Q: The target is N-(5'-phosphoribosyl)anthranilate isomerase from an alphaproteobacterium, an enzyme of tryptophan biosynthesis, perhaps shown here as a single domain. The binder is an antibody Fv. How does the starting design sit on it?
Target sequence: MRPEPDRFSPPPAPDRARSHAWQARLFSAMAMRDGGVVRRSKQDVEREMGYEALRAAVRARGFHLLECGDHYLVVCTARRMRIHR
Starting design: VH: DVQLQESGPSLVKPSQTLSLTCSVTGDSDISDPRSWIRKFPGNRLEYMGFVNFEGDTVYNPSLKSRISITRDTSKNQYYLDLNSVTTEDTATYYCANHDNPYWGQGTLVTVSA VL: DIVLTQSPATLSVTPGNSVSLSCRASQSVFKFLHWYQQKSHESPRLLIKYTSQLVSGIPSRFSGSGSGTDFTLSINSVETEDFGMYFCQQAAMSPFTFGGGTKLEIK

Modelled complex:
């Protein structure tokens, strides 16, 4: 049985070269054609950039940030978003 | 099809508020965010900010508390207010759709005593 | 603010020849780089969005490339209607700054 991860330990400080490459791939994906959706795990975001950095980047572009399960979704448009249930 | 048209005074005195209206006609998606951009003498362009459908705004930090961008969705109109203007605010002002190629014709505003 | 430096400031070309216009960013803008054309007495017109995506209705002789800090707008076989100002704009970080422009003029 594998040990339970320690959810109270701070994540390792990101390696600058790796995290820069990871963030570059994220931002390149966000530059997809109008209304594209980018999906990233919460663990990867916290490790590679942090939630607040993601939120700031999304807000600066007027995009939409959603949380769904263990993932963040970025809807890459400043146009109105409505959720239908 | 989509047309954007800026309107407002062409001359504003220093320390006053510059107020412009952008009117949108045609087959415009009213949910599309609207931007204001200005072009200074000498061909320098400056992005001023945008307003989305819900009225949320993103402003150029250099314009901070001087700028207000608002919208009236019932009239399909968008407004720029720039407070406490100086002669350095003399420019051609454009409205544009945020994510698209449609820009208005532009309106020259001169700030002069 | 992210500074975009366009070079050259003026580019003289004979119609029929091909040209490349440079835009360099002071820090990475990833692929969030747009190109505009502004002809005399006209409003700016979006040509290329997100580095390389040609806007509908723009002639295929226009193309864009690059990523990070170095970007190029290319015009194959320049036509007389192509003369005017060209601006790059970054959309990676507010404020969405513009370059100083390149004037494309007849040689």

A: Residues are numbered sequentially along each chain, not by an antibody scheme. The heavy chain faces an arginine-rich stretch of the target: its Asp29 and Asp32 form salt bridges with the target's Arg79, Ser31 and Phe53 pack on Arg80, Pro33 and His98 lie against Ala78, and Phe50 covers Gly62. The light chain leans on a helix, with Phe30 and Phe32 against Phe27 and its neighbors, Gln53 hydrogen-bonded to the backbone of Ala31, and Lys49 paired with Asp34. All of this is computed, not measured: the structures are models, and each change in binding is a structure predictor's own rating of the variant's interface.

Q: Take a candidate with three replacements: heavy-chain Phe53Tyr and Asp99Ser, and light-chain Ala92Asn. How does it fare?

A: Predicted affinity is much higher, and this candidate becomes the incumbent. Tyr53 still packs on the target's Arg80 and adds a hydrogen bond to it, plausibly because tyrosine keeps the aromatic ring and brings a hydroxyl. Ser99 only grazes Arg79, where Asp99 had no steady contact, and Asn92 loses the backbone hydrogen bond that Ala92 made to Arg61. Elsewhere, heavy-chain Glu54 now bonds to the backbone of Met81, while Asp32 gives up its salt bridge. The three replacements arrive together, so none can claim the gain.

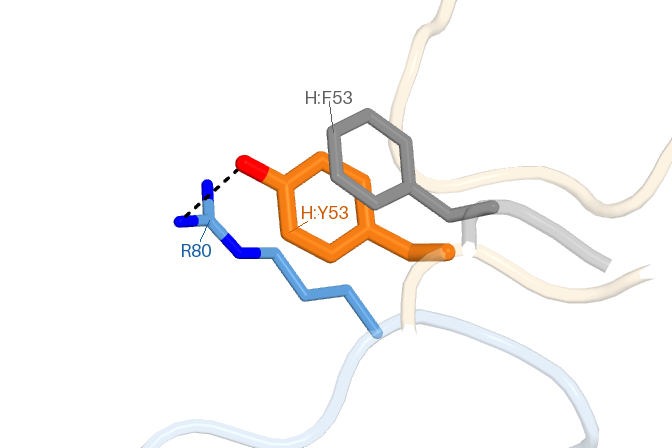
Heavy-chain Phe53Tyr beside the target's Arg80, with the old side chain in gray, the new one in orange and the target residue in blue. In every panel, a dashed line is a polar contact in that particular model; the text follows the consensus of the predictions, so the two can differ.

Q: From there, what do heavy-chain Ser31Asp and His98Arg do alongside light-chain Phe30Tyr?

A: This candidate ranks lower in the predictions, so the incumbent stays. Asp31 keeps the backbone hydrogen bond to Arg80 and packs on it too. Arg98 gains a hydrogen bond to the backbone of Arg61, where His98 had only brushed Ala78. Tyr30 moves from Ser28 and Ala31 to Ala24 and Phe27. Against those gains, Glu54 loses Met81, and light-chain Met93 and Ser94 lose contacts with Ala60. One possible cost is the extra positive charge of Arg98 near the target's arginines.

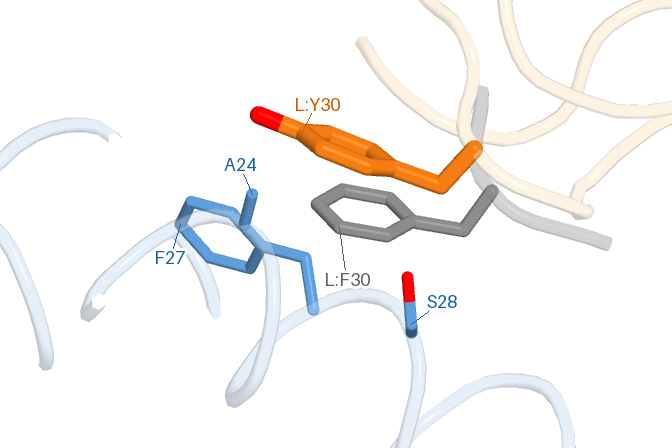
Light-chain Phe30Tyr near the target's Ala24, Phe27 and Ser28, with the old binder laid onto the new pose.

Q: And heavy-chain Ser31Arg with light-chain Phe30Leu and Ser94Asp?

A: The calculation strongly disfavors it, and the incumbent is unchanged. The model is too unsure of this complex for its new contacts to be read. At stake are the incumbent's backbone hydrogen bonds from Ser31 to Arg80 and from Ser94 to Ala60, plus Phe30's packing on Ser28 and Ala31. Arg31 would probably be repelled by the target's Arg79 and Arg80, though the trio cannot be untangled.

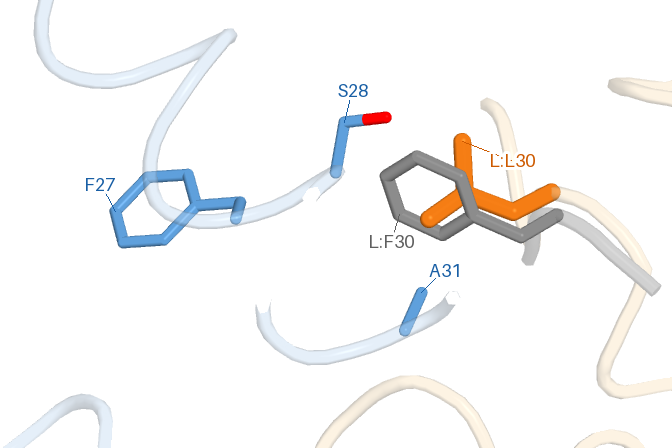
Light-chain Phe30Leu near the target's Phe27, Ser28 and Ala31, with the variant laid onto the earlier design's pose.

Q: What if heavy-chain Ser31 becomes glutamine and Pro33 becomes isoleucine, as Ser31Gln and Pro33Ile?

A: This candidate outperforms the incumbent in silico by a clear margin and takes its place. Gln31 keeps the backbone hydrogen bond to Arg80 and now packs on both Arg79 and Arg80, perhaps because its side chain is longer than serine's while remaining uncharged. Ile33 stays against Ala78, as Pro33 did. Heavy-chain Val58 also settles on Arg59, though Tyr53 drops its hydrogen bond to Arg80. The two replacements share the credit.

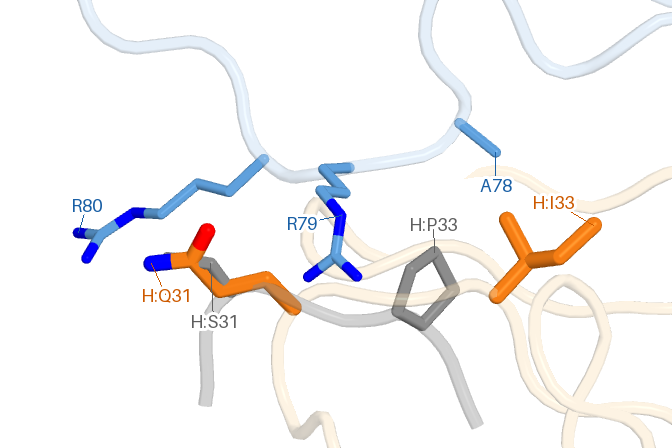
Heavy-chain Ser31Gln and Pro33Ile near the target's Ala78, Arg79 and Arg80.

Q: Against this new incumbent, how do heavy-chain Gln31Asp and His98Arg perform with light-chain Phe30Tyr?

A: They underperform badly in silico, and the incumbent holds. Asp31 gains a salt bridge with Arg80 and keeps the backbone bond, but loses the packing on Arg79. Arg98 bonds to the backbone of Arg61 and packs on Ala78. Tyr30 again exchanges Ser28 and Ala31 for Ala24, while keeping Phe27. A shorter side chain at 31 may simply cover less of the arginine pair, but no replacement is tested alone.

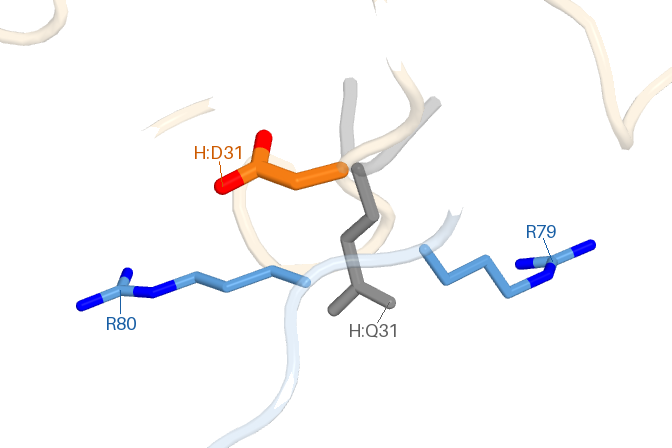
Heavy-chain Gln31Asp near the target's Arg79 and Arg80.

Q: Would acids help elsewhere, as heavy-chain Val58Glu and light-chain Phe30Asp?

A: Predicted affinity is far lower, so the incumbent remains. Glu58 does what its charge suggests, adding a salt bridge to Arg59 while still packing there. Asp30, however, hardly meets Ala31 and abandons Phe27 and Ser28. A small charged group is likely a poor substitute for an aromatic ring on this largely nonpolar patch, although the pair is judged together.

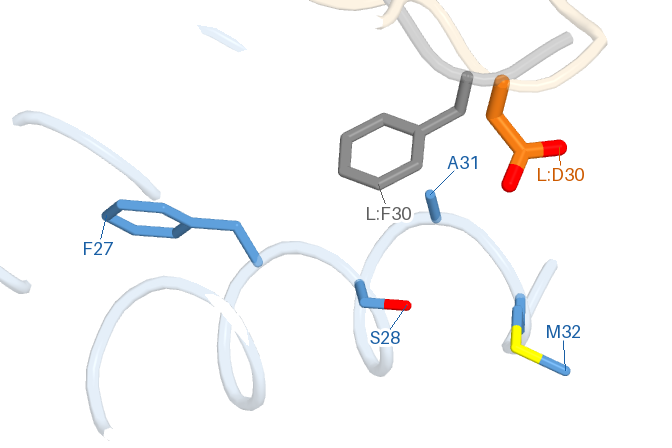
Light-chain Phe30Asp near the target's Phe27, Ser28, Ala31 and Met32.

Q: Next, light-chain Gln53Lys and Phe96Asp.

A: The candidate ranks far lower by prediction, and the incumbent is kept. Lys53 gains packing on Met32 and a hydrogen bond to its backbone, where Gln53 had no steady contact. Asp96 loses Phe96's faint touch on Ala60. The whole pose shifts, Phe30 leaves Ser28 and Ala31 for Ala24, and Glu54 loses Met81. Swapping a large nonpolar ring for a charge at 96 may be unsettling, but the contacts do not prove it.

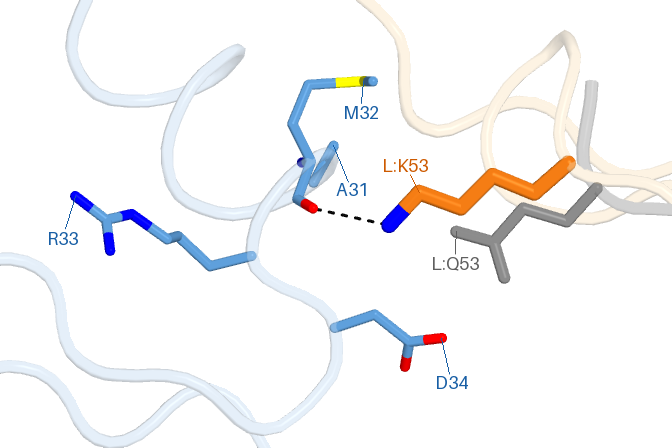
Light-chain Gln53Lys near the target's Ala31, Met32, Arg33 and Asp34, with the old binder laid onto the new pose.

Q: How about two arginines, heavy-chain His98Arg and light-chain Lys31Arg?

A: Strongly disfavored by the calculation; the incumbent stands. The new arrangement is too uncertain to interpret, and the old contacts say little: His98 only skims Ala78, and Lys31 touches nothing steadily. Lys31Arg preserves charge, whereas Arg98 probably adds positive charge near an already positive surface.

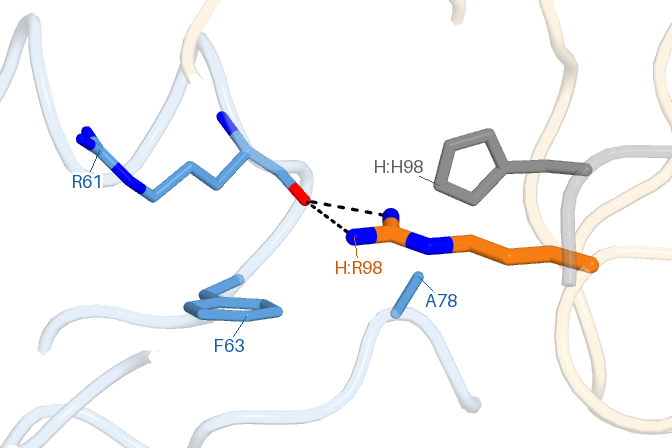
Heavy-chain His98Arg near the target's Arg61, Phe63 and Ala78.

Q: Then a conservative set: heavy-chain Val58Ile, with light-chain Phe30Leu and Asn92Gln?

A: Mild as these look, predicted affinity drops sharply and the incumbent survives. No trustworthy contacts emerge for the variant. In the incumbent, Val58 packs on Arg59, Phe30 on Phe27, Ser28 and Ala31, and Asn92 lightly meets Arg61. Leucine's lack of an aromatic ring may matter at 30, but the combination hides which replacement hurts.

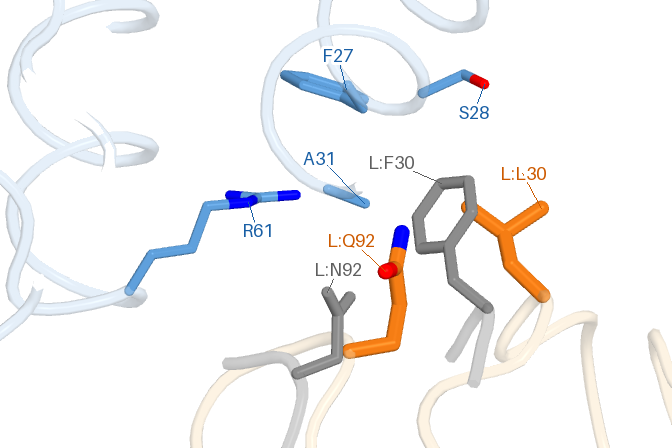
Light-chain Phe30Leu and Asn92Gln near the target's Phe27, Ser28, Ala31 and Arg61, with the variant laid onto the earlier design's pose.

Q: What follows from heavy-chain Asp29Gly and Thr57Val with light-chain Phe96Leu?

A: A much lower predicted rank, leaving the incumbent in place. Gly29 has no side chain to keep Asp29's salt bridge with Arg79, which is a likely part of the cost. Val57 retains the backbone hydrogen bond to Arg59, and Leu96 touches Ala60 as faintly as Phe96 did. The pose also moves: Tyr53 regains its bond to Arg80, but Glu54 loses Met81 and Phe30 loses Ser28 and Ala31.

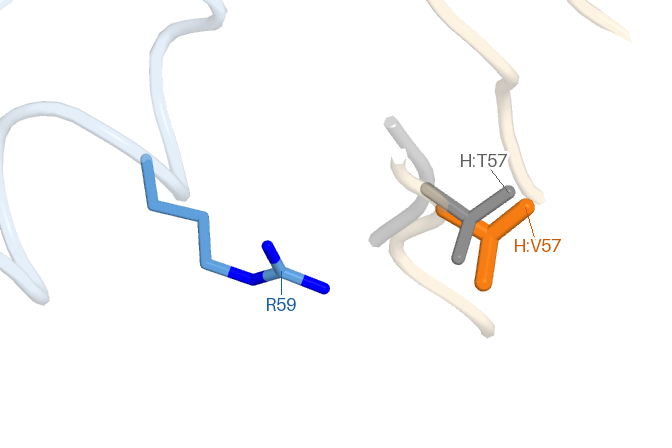
Heavy-chain Thr57Val beside the target's Arg59.

Q: And heavy-chain Glu54Ile with light-chain Phe96Leu?

A: This one falls far behind the incumbent in silico and is not carried forward. Glu54 packs on Arg80 and hydrogen-bonds to the backbone of Met81; isoleucine's side chain can offer neither a hydrogen bond nor a negative charge, a plausible source of the loss. The modelled interface is too doubtful to show what Ile54 does instead, and Phe96Leu comes along with it.

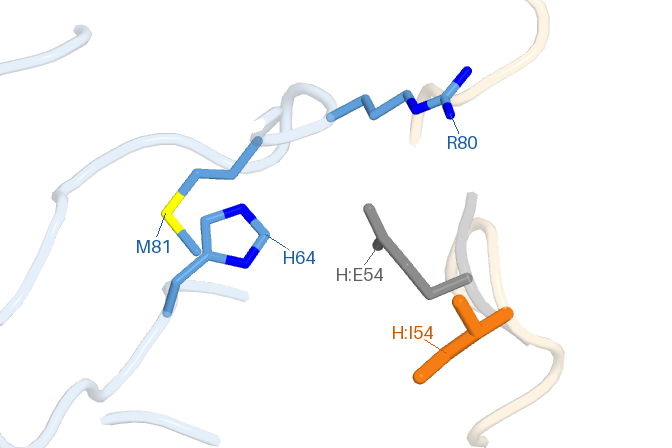
Heavy-chain Glu54Ile near the target's His64, Arg80 and Met81.

Q: Do larger aromatics suit the heavy chain, as Ile33Tyr and Phe50Trp?

A: The calculation disfavors them heavily, and the incumbent persists. Tyr33 still packs on Ala78 and gains packing on Gly62 plus a hydrogen bond to its backbone. Trp50 gives up Phe50's place on Gly62 and only grazes Arg59 and Ala60. The pose shifts, and both Gln31's backbone bond to Arg80 and Glu54's bond to Met81 disappear. The added bulk may not fit here, though which residue is responsible stays open.

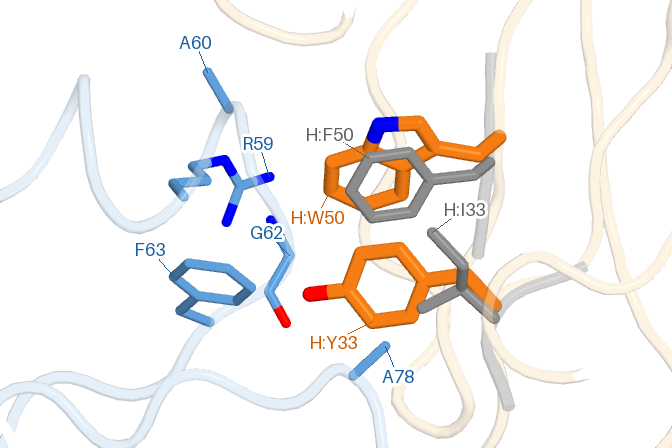
Heavy-chain Ile33Tyr and Phe50Trp near the target's Arg59, Ala60, Gly62, Phe63 and Ala78.

Q: Consider heavy-chain Arg34Trp and light-chain Met93Ala.

A: Predicted affinity is much lower; the incumbent is retained. Residue 34 has no steady target contact before or after. Met93 packs on Ala60 and Arg61, while Ala93 merely grazes Ala60, probably because it is so much smaller. The shifted pose also loses Asp29's salt bridge, Phe50's packing on Gly62 and Glu54's bond to Met81.

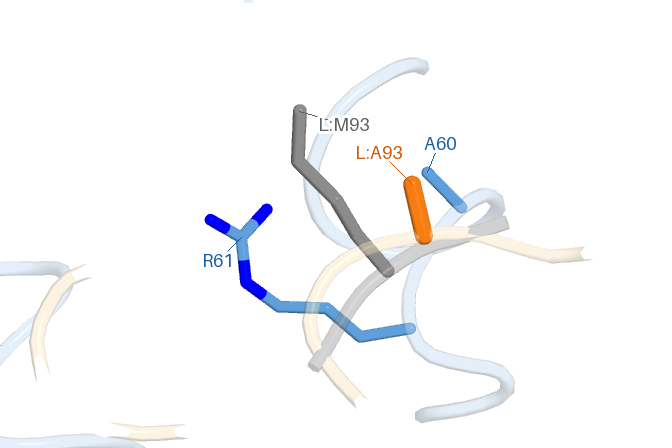
Light-chain Met93Ala near the target's Ala60 and Arg61.

Q: What of heavy-chain Thr57Val with light-chain Phe30Leu and Ser94Leu?

A: It ranks far lower in the predictions, and the incumbent remains. Val57 again keeps its backbone hydrogen bond to Arg59. Leu30 packs on Ala24 and Phe27 but not Ser28 or Ala31. Leu94 stays on Ala60 yet loses the backbone bond there. With the pose shifted, Lys49 recovers its salt bridge with Asp34, while Met93 leaves Ala60 and Arg61. Losing that light-chain footing may outweigh the gain.

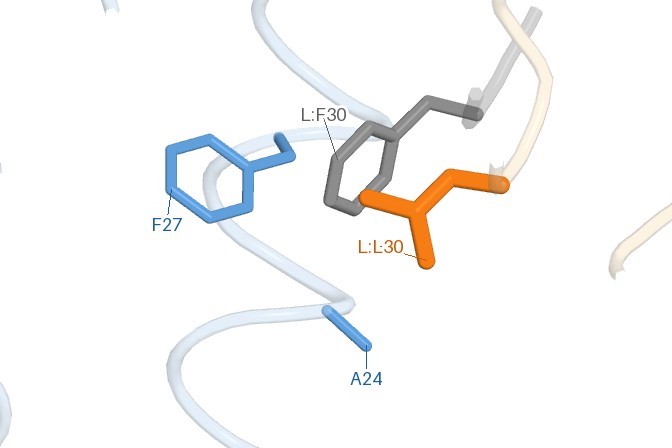
Light-chain Phe30Leu near the target's Ala24 and Phe27, with the old binder laid onto the new pose.

Q: And heavy-chain Gln31Asp, Ile33Pro and Glu54Asp together?

A: They are strongly disfavored by the calculation, so the incumbent is kept. Asp31 forms a salt bridge with Arg80 but loses Arg79 and the backbone bond. Pro33 still packs on Ala78. Asp54 has no steady contact, perhaps because it keeps glutamate's charge on a shorter side chain. The pose shifts, and Val58 leaves Arg59.

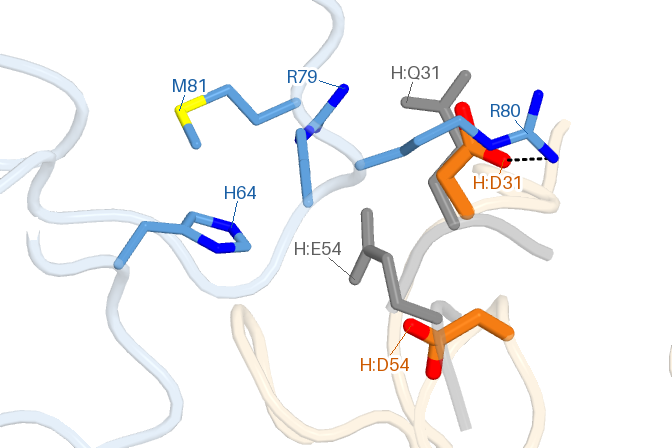
Heavy-chain Gln31Asp and Glu54Asp near the target's His64, Arg79, Arg80 and Met81.

Q: Which design stands at the end?

A: The best is the candidate that introduced Gln31 and Ile33, which also carries heavy-chain Tyr53 and Ser99 and light-chain Asn92. Its predicted affinity is far higher than the starting design's, with moderate confidence in the modelled interface.
Final design: VH: DVQLQESGPSLVKPSQTLSLTCSVTGDSDIQDIRSWIRKFPGNRLEYMGFVNYEGDTVYNPSLKSRISITRDTSKNQYYLDLNSVTTEDTATYYCANHSNPYWGQGTLVTVSA VL: DIVLTQSPATLSVTPGNSVSLSCRASQSVFKFLHWYQQKSHESPRLLIKYTSQLVSGIPSRFSGSGSGTDFTLSINSVETEDFGMYFCQQANMSPFTFGGGTKLEIK

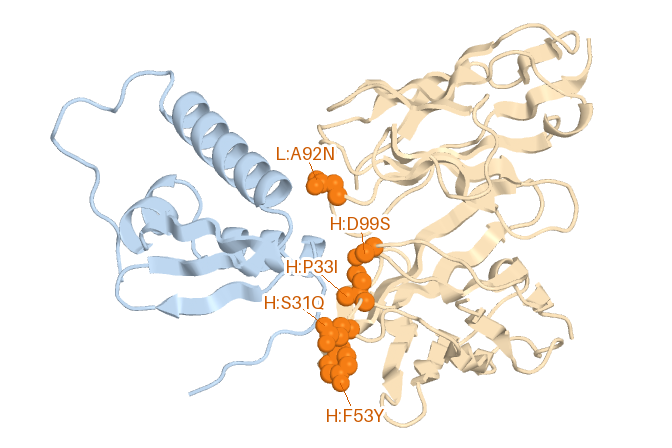
The whole final complex, with the target in pale blue, the binder in pale orange and the side chains that differ from the start as orange spheres.

Q: What, then, does this target want from a binder?

A: On the heavy chain, the predictions favor acids that reach the arginines and nearby backbone: Asp29 for Arg79, and Glu54 for Arg80 and Met81. They favor a longer, uncharged polar residue at 31; aspartate there ranks lower each time despite its contacts with Arg80. Tyrosine suits 53, a modest nonpolar residue suits 33 against Ala78, and phenylalanine suits 50 over Gly62. On the light chain, they favor keeping Phe30 on the helix, Met93 over Ala60 and Arg61, and Ser94 with its backbone bond to Ala60. Phe96 also seems worth keeping, though its contact is too faint to say why.

What to avoid is added positive charge facing the arginines, as with Arg98, and new salt bridges bought at the expense of packing. These lessons remain tentative, because every replacement was judged in company, and whether any of these designs truly binds is unknown.